# Nanobody substitutions against a formylmethanofuran dehydrogenase subunit E domain-containing protein

The target is a formylmethanofuran dehydrogenase subunit E domain-containing protein from Sutterellaceae.

Target sequence: MTNAEEIRVTENGGKTITVITLNDCETYHGLKRCGGLALCFRMMKYALDRLVPEGEVAQRKLITLKTAFPGPGITDSAELIGRCVTRNRFMALPSEDICAPECIFGKLYFEIGYGNKVMKLTAVDGIVSPDFLAAGRKFYTGTANEKETETWIDFKGRLYDAVLSSNIENLFKIEY

Starting nanobody, numbered sequentially: EVQLVESGGGLVQAGGSLRLSCVASGITYRILSMAWYRQPPGNERDWVATIYGKYTRYADSVKGRFTVSRDNAKNTLYLQMNSLEPEDTATYYCWDYGEVIWGQGTLVTVSS

Computed backbone of the complex, before any changes:
């Protein structure tokens, strides 16, 4: 898959259209090839293509993200796409009753909203391995040595590539 | 319950320095990603700086003047602000990515 996908949003009824790509999310985030960036961008694209009425540009103010997995890549992508952090449309979900795979920042479960419509996305079992989780925890807690950091970079890049090369429907159980 | 409490704001003359602190209580050991945002009077919140474990990133408007750091033993996030300009006047908020919460904010006023 190329990185030609775009998310188009407006804050003024379509008078001005902001175009956002995965590369824009990477530039905003400051790190490239992060699986969370790719996940959020592609989930948002998939959801908005289906929740926004045909012929309309997504109204930025109507975009929400609720999740049990608020990793930095997810968060920064949601902020760039929907201003979800700075406009208080990004919410944590309590994870205790959520049936979804555990990862570094919680359970891989997402609710993308557009106005009163919601798409629920639950990651499939096995989307990340136990070794992926262990490597990521060492990195984010600051305890990874040089080799462990290289291992994490490799896992992160492989997840990124898998997300870009897969249909979202193969990565998530989707309900809307 | 996780709480974030900012402190260190105040009135300072242009060219001066301030150091802000954000103390986290109840935060889990697996969440090392935190950020500073600021809200100028009458405006929306803007991103200032982020720390991801050992990596740091800054908004262009503060690069070279502000430094974000964290003391893991004290669960405290810092923002060292040097060469302050009147445009830096804002309420400064810390944000914890993992818990998805804001602090209450600390006001910084930079006089000309």
């Amino acid at each position: 898959m190329t990185n030609a996908e775009e998310i188009r949003v407006t804050e003024n009824g379509g008078k001005t259209i902001t175009v956002i790509t995965l590369n824009d999310c990477e530039t905003y985030h400051g790190l490239k090839r992060c699986g969370g960036l790719a996940l959020c961008f592609r989930m948002m694209k998939y959801a908005l293509d289906r929740l926004v009425p045909e012929g309309e540009v997504a109204q930025r103010k109507l975009i929400t993200l609720k999740t049990a997995f608020p990793g930095p890549g997810i968060t920064d992508s949601a902020e760039l796409i929907g201003r979800c952090v700075t406009r208080n449309r990004f919410m944590a979900l309590p994870s205790e009753d959520i049936c979804a795979p555990e990862c570094i920042f919680g359970k891989l479960y997402f609710e993308i909203g557009y106005g009163n419509k919601v798409m629920k996305l639950t990651a499939v079992d096995g989307i990340v391995s136990p070794d992926f989780l262990a490597a990521g925890r060492k990195f984010y807690t600051g305890t990874a040595n040089e080799k462990e950091t290289e291992t994490w970079i490799d896992f992160k890049g492989r997840l990124y590539d898998a997300v870009l090369s897969s249909n979202i429907e193969n990565l998530f159980k989707i309900e809307y | 319950e996780v709480q974030l409490v900012e402190s260190g704001g105040g009135l300072v003359q242009a060219g001066g320095s301030l150091r802000l602190s954000c103390v986290a209580s109840g935060i889990t050991y697996r969440i090392l990603s935190m950020a500073w945002y600021r809200q100028p009077p009458g405006n929306e919140r803007d991103w200032v700086a982020t720390i991801y474990g050992k990596y740091t990133r800054y908004a262009d408007s503060v690069k070279g003047r502000f430094t974000v750091s964290r003391d893991n033993a004290k669960n405290t996030l810092y923002l060292q602000m040097n060469s302050l300009e009147p445009e830096d006047t804002a309420t400064y908020y810390c944000w914890d990515y993992g818990e998805v919460i804001w602090g209450q904010g600390t006001l910084v006023t930079v006089s000309s």

Every structure and binding effect described here is a computational prediction, not a measurement.

## Y52N

Binder Y52, in CDR2, hydrogen-bonds to target H29 and packs against H29 and P72. With asparagine here, predicted binding is essentially unchanged, and the starting design stays. N52 only grazes the target, suggesting that the tyrosine's contacts bring little net benefit.

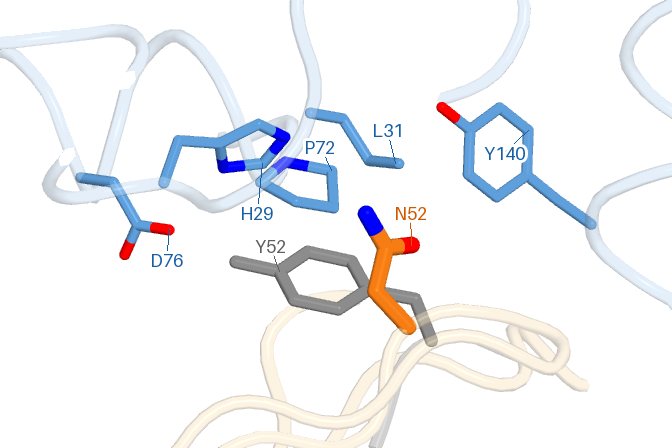
Y52N near target H29, L31, P72 and Y140, with the old side chain gray, the new one orange and target residues blue. Dashes in these pictures mark polar contacts in a single prediction; some don't hold up in repeat predictions, and the text doesn't count them.

## I31T, G98H and V100N

Binder I31, in CDR1, rests on target F105. In CDR3, G98 brushes target P70, and V100 lies against P70, F90, M91 and A92. The calculation strongly disfavors this mutant, which is dropped. No reliable binding pose emerges. Polar groups on hydrophobic surfaces may be responsible, but no substitution can be singled out.

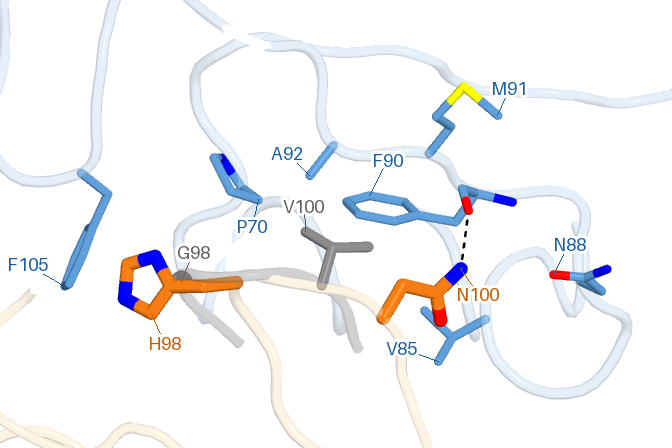
V100N and G98H near target P70, F90, M91, A92 and F105.

## G98K

Here binder G98, with its faint contact to target P70, changes alone. The mutant is predicted to bind more tightly and becomes the best design so far. K98 packs against target F105 and hydrogen-bonds to its backbone. Lysine probably suits the site because its long aliphatic stem can cover the ring while its amine reaches a polar partner.

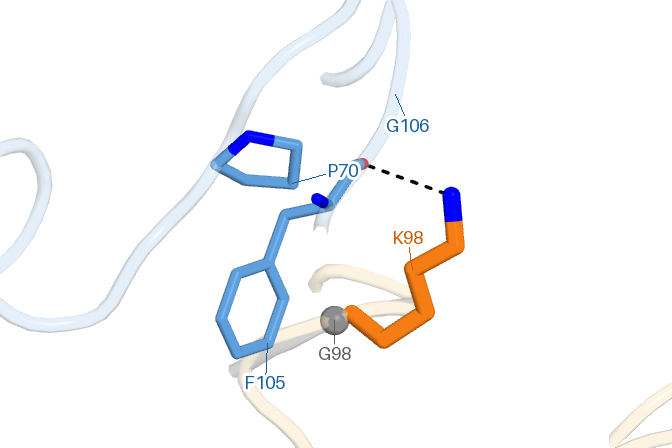
G98K near target P70, F105 and G106.

## Y55I

Binder Y55, in CDR2, lies against target L31 and F139. The calculation has no real preference between this mutant and the best design so far, so Y55 stays. I55 keeps the F139 contact, while binder R45 loses touch with target T86, and binder Y52 with target L31. An aromatic ring seems unnecessary at position 55.

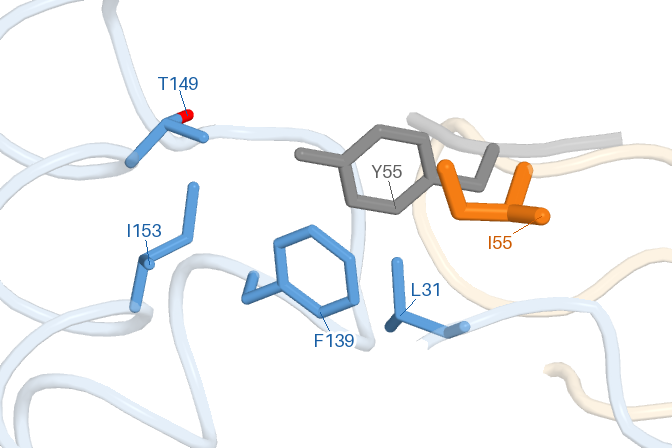
Y55I near target L31 and F139.

## Y97A

In CDR3, binder Y97 packs against target helix residues P72 and T75 and hydrogen-bonds to D76. Predicted binding is much weaker with alanine, and the tyrosine is retained. A97 merely skims target P70. Losing both the ring's packing and the hydroxyl's bond likely outweighs a new contact between binder Y37 and target V85.

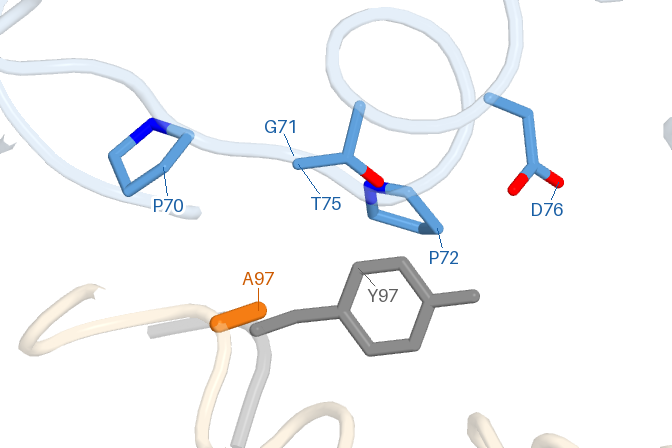
Y97A near target P70, P72, T75 and D76.

## Y52E, Y55I and V100A

Binder Y52 now hydrogen-bonds to target H29 and touches H29, L31 and Y140. Binder Y55 covers target L31 and F139, and V100 meets the patch around target F90. This combination is favored by the calculation, and all three substitutions are carried forward.

E52 packs against target P72 and Y140 and hydrogen-bonds to Y140. I55 touches target L31 and F139, and A100 keeps F90 and A92. Binder R57 trades a bond to the target Y28 backbone for one to H29 and gains contact with L31, while binder W95 reaches target F90. Smaller side chains may let these neighbors settle closer. Y55I alone was neutral, but the credit cannot be assigned further.

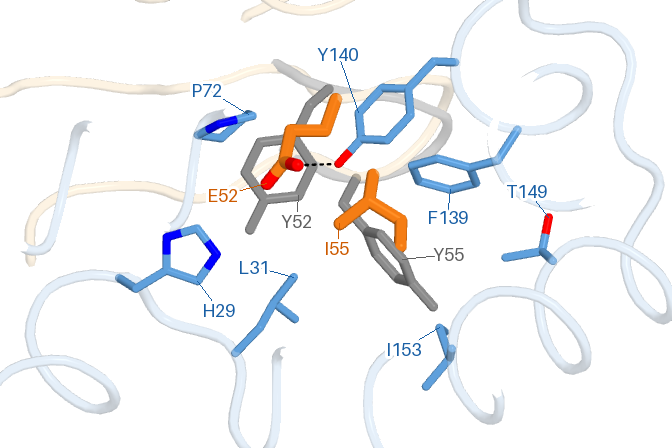
Y52E and Y55I near target H29, L31, P72, F139 and Y140.

## E52Y and E99D

Binder E52 is hydrogen-bonded to target Y140, while E99, in CDR3, scarcely reaches target A92. The mutant is predicted to bind more weakly and is set aside. Y52 regains bonds to target H29, but binder R57 loses one to H29 along with its L31 contact. D99 remains peripheral. Tyrosine may compete with R57, although E99D could also contribute.

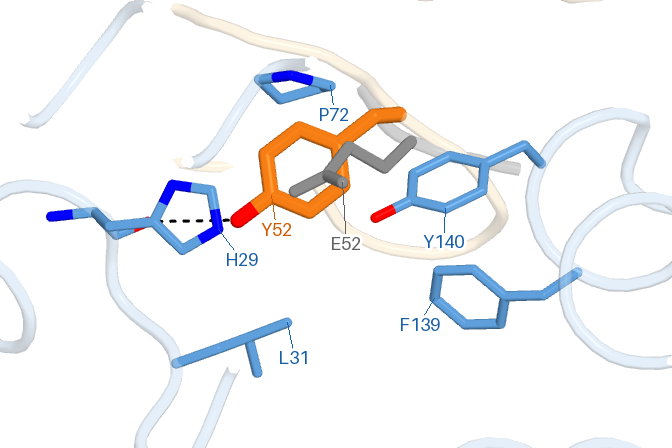
E52Y near target H29, L31, P72 and Y140.

## S33N, K54V and R57S

Binder S33, in CDR1, touches target F105, and K54, in CDR2, grazes G142 and A144. Nearby, binder R57 hydrogen-bonds to target H29, lies along H29, G30 and L31, and forms a salt bridge with D76. Together these substitutions are heavily disfavored by the calculation, and none is kept. The complex has no dependable pose. Losing arginine's reach and charge is a plausible cause, though not an isolated one.

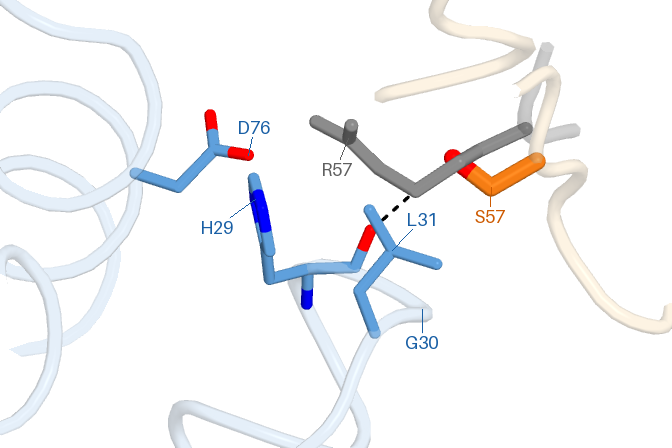
R57S near target H29, G30, L31 and D76.

## E52I, K98V and A100E

Binder E52 bonds to target Y140, K98 to the target F105 backbone, and A100 sits on target F90 and A92. The mutant is predicted to bind far more weakly and is discarded. Its placement on the target is uncertain. Isoleucine and valine cannot make side-chain hydrogen bonds, and glutamate brings charge to a hydrophobic patch; any of these could matter.

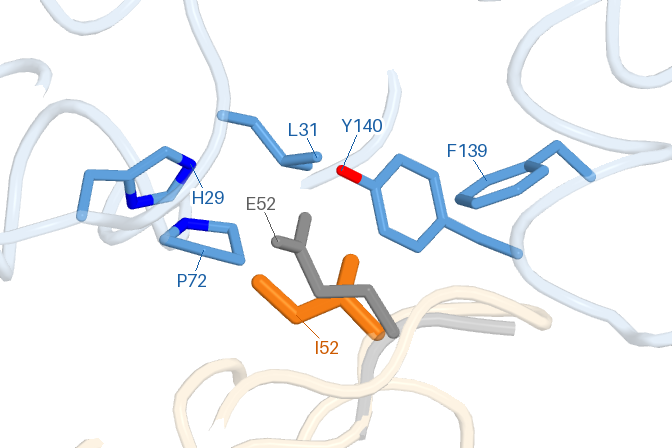
E52I near target H29, P72 and Y140, with the mutant laid onto the earlier design's pose.

## G53Y and R57S

Binder G53, in CDR2, lies at the fringe of target F139 and Y140, while R57 links target H29 and D76. Predicted binding weakens sharply, so neither substitution stays. Y53 packs against target F139 and G142 and bonds to the G142 backbone. S57 keeps only a bond to the target H29 backbone, and binder A100 loses target A92. The missing salt bridge and packing may dominate, but replacing glycine could also strain the loop.

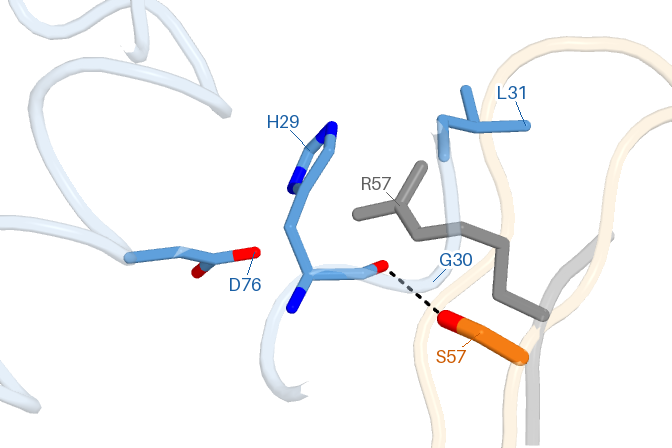
R57S near target H29, G30, L31 and D76.

## R30N, K54A and W95S

Binder R30, in CDR1, lightly touches target Y140 and T141, as K54 does G142 and A144. Binder W95, in CDR3, spans target T75, V85 and F90. The calculation strongly disfavors the mutant, and it is not kept. No convincing pose is found. Removing the broad tryptophan ring is the likeliest cause, since the other two residues are marginal contacts, but it is not tested alone.

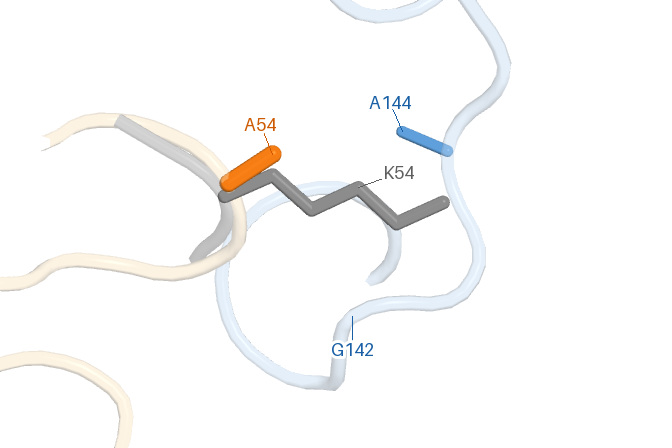
K54A near target G142 and A144, with the mutant laid onto the earlier design's pose.

## I31L

Binder I31 sits against target F105 and Y140. Leucine makes no appreciable difference to predicted binding, so isoleucine stays. The new side chain keeps only the F105 contact, suggesting that the exact hydrophobic shape matters little.

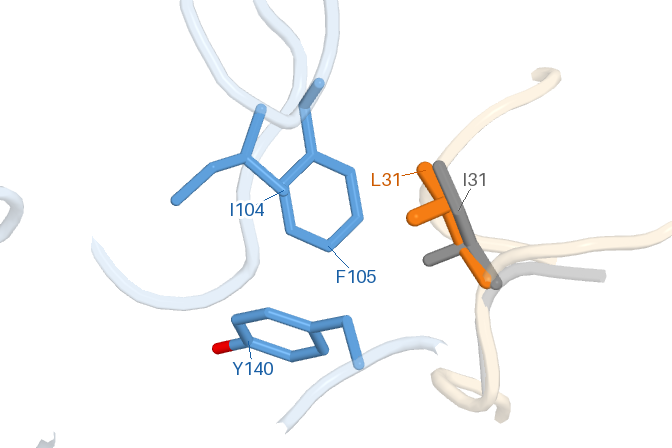
I31L near target I104, F105 and Y140.

## R30G and S33A

Binder R30 is at the edge of target Y140 and T141, and S33 rests on F105. This mutant is predicted to bind more tightly and becomes the best design so far. Binder G30 makes no persistent contact, while A33 still meets target F105. Shedding a hydroxyl beside the ring or freeing the loop might help, but the contacts do not explain the gain.

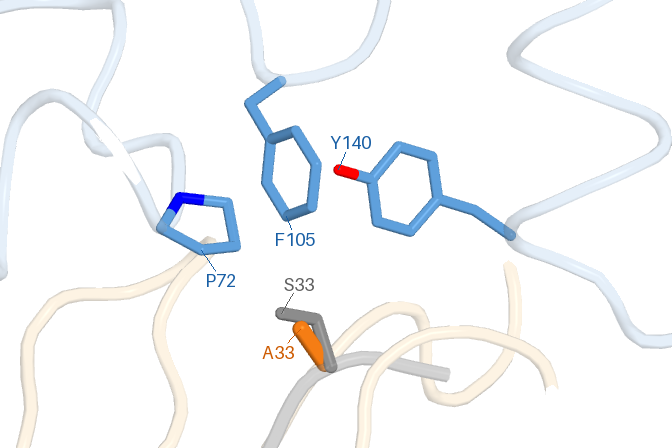
S33A near target P72, F105 and Y140.

## R57Y

Binder R57 still hydrogen-bonds to target H29 and pairs with D76. Tyrosine is disfavored by the calculation, and arginine remains. Y57 preserves packing along target H29, G30 and L31 but loses the hydrogen bonds and salt bridge. Binder E52 gains a salt bridge to target K156, while binder W102 loses its bond to target N88. Bulk apparently cannot replace arginine's polar interactions.

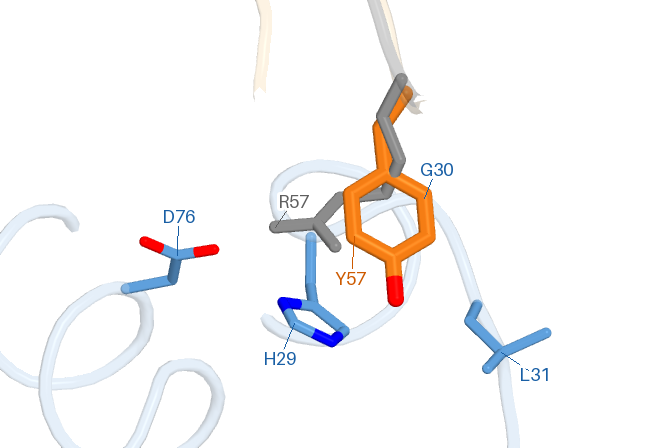
R57Y near target H29, G30, L31 and D76.

## Y97M

Binder Y97 covers target P72 and T75 and bonds to D76. With methionine, the design is predicted to bind more weakly, so Y97 stays. M97 retains the packing but not the bond, and binder W95 and K98 lose their packing against target T75 and F105, respectively. Alongside the larger loss with alanine, this suggests that both bulk and the hydroxyl count.

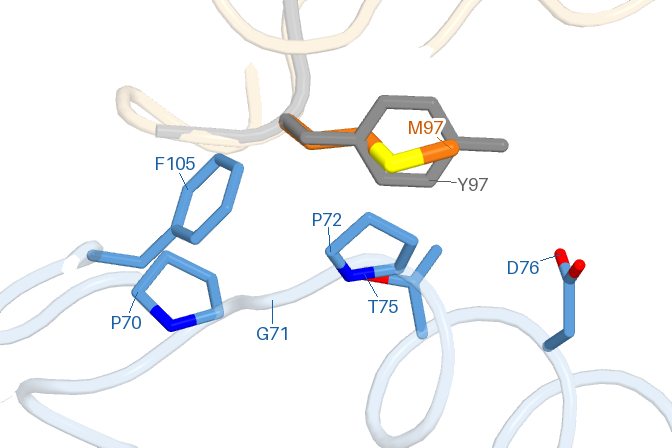
Y97M near target P72, T75, D76 and F105.

## L32E

In CDR1, binder L32 packs against target F105 and Y140. The calculation disfavors glutamate, and leucine is kept. E32 forms a backbone-to-backbone hydrogen bond with target Y140, while binder I31 takes over contact with both rings. A carboxylate is probably a poor match for this aromatic surface.

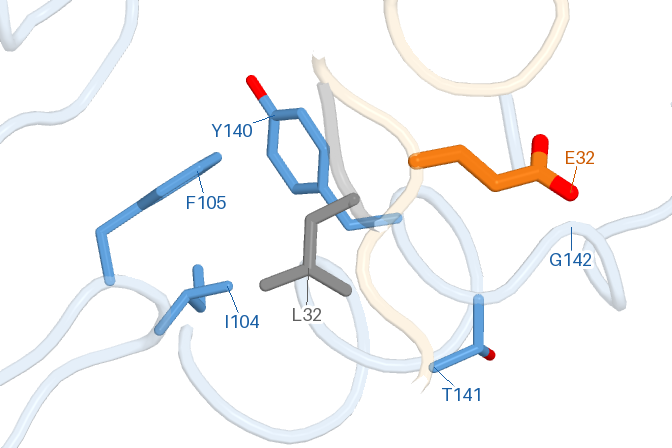
L32E near target F105, Y140 and T141.

## E52R and E99L

Binder E52 packs against target P72 and Y140 and bonds to Y140, while E99 just reaches target A92. Predicted binding is weaker, and both glutamates stay. R52 bonds to target H29 instead of Y140, binder R57 loses target L31, and L99 hardly touches the target. As with tyrosine, a large residue at 52 may crowd R57, but position 99 again changes too.

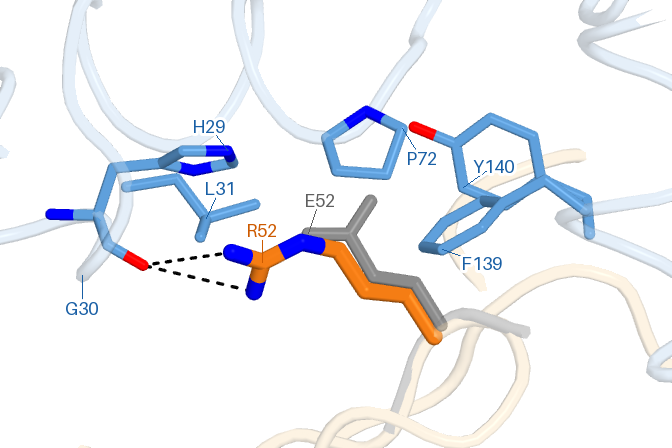
E52R near target H29, L31, P72 and Y140.

## The resulting design

The best design overall carries R30G, S33A, Y52E, Y55I, G98K and V100A. It is predicted to bind much more tightly than the starting nanobody, with a confidently modelled interface.

Final sequence: EVQLVESGGGLVQAGGSLRLSCVASGITYGILAMAWYRQPPGNERDWVATIEGKITRYADSVKGRFTVSRDNAKNTLYLQMNSLEPEDTATYYCWDYKEAIWGQGTLVTVSS

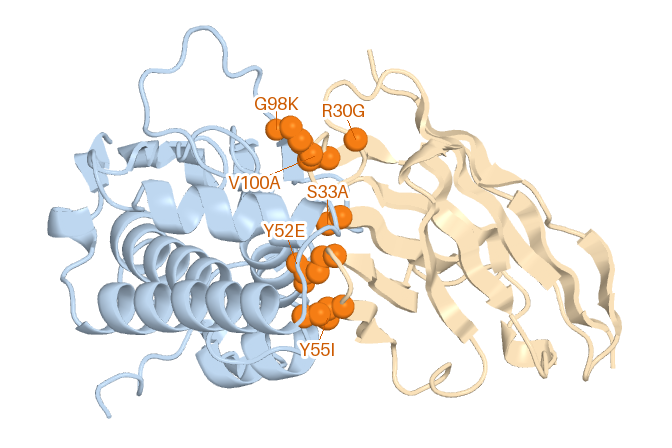
The final complex, with the target pale blue, the binder pale orange and side chains that differ from the start as orange spheres.

## What the predictions favor

The clearest preferences are for binder Y97 and R57, which both engage target D76. Position 97 favors a ring that covers target P72 and T75 and carries a hydrogen-bond donor. Position 57 favors a long, positive side chain that also bonds to target H29.

Around target F105 and Y140, the predictions favor leucine at binder position 32 and lysine over glycine at 98. E52, A33 and A100 belong to favored combinations, though none is tested alone. Binder position 55 accepts tyrosine or isoleucine, and 31 accepts isoleucine or leucine.

Binder W95 covers target T75, V85 and F90 and seems worth preserving. So do the untested framework contacts: Y37 and R45 with target T86, E44 with R87, and W102 with V85 and N88.

The calculations argue against removing the polar groups at 57 and 97 or putting a negative charge at 32. Less certainly, since the evidence comes from combined substitutions, they discourage polar residues at 100, a small residue at 95, and a large one at 52 once glutamate is in place.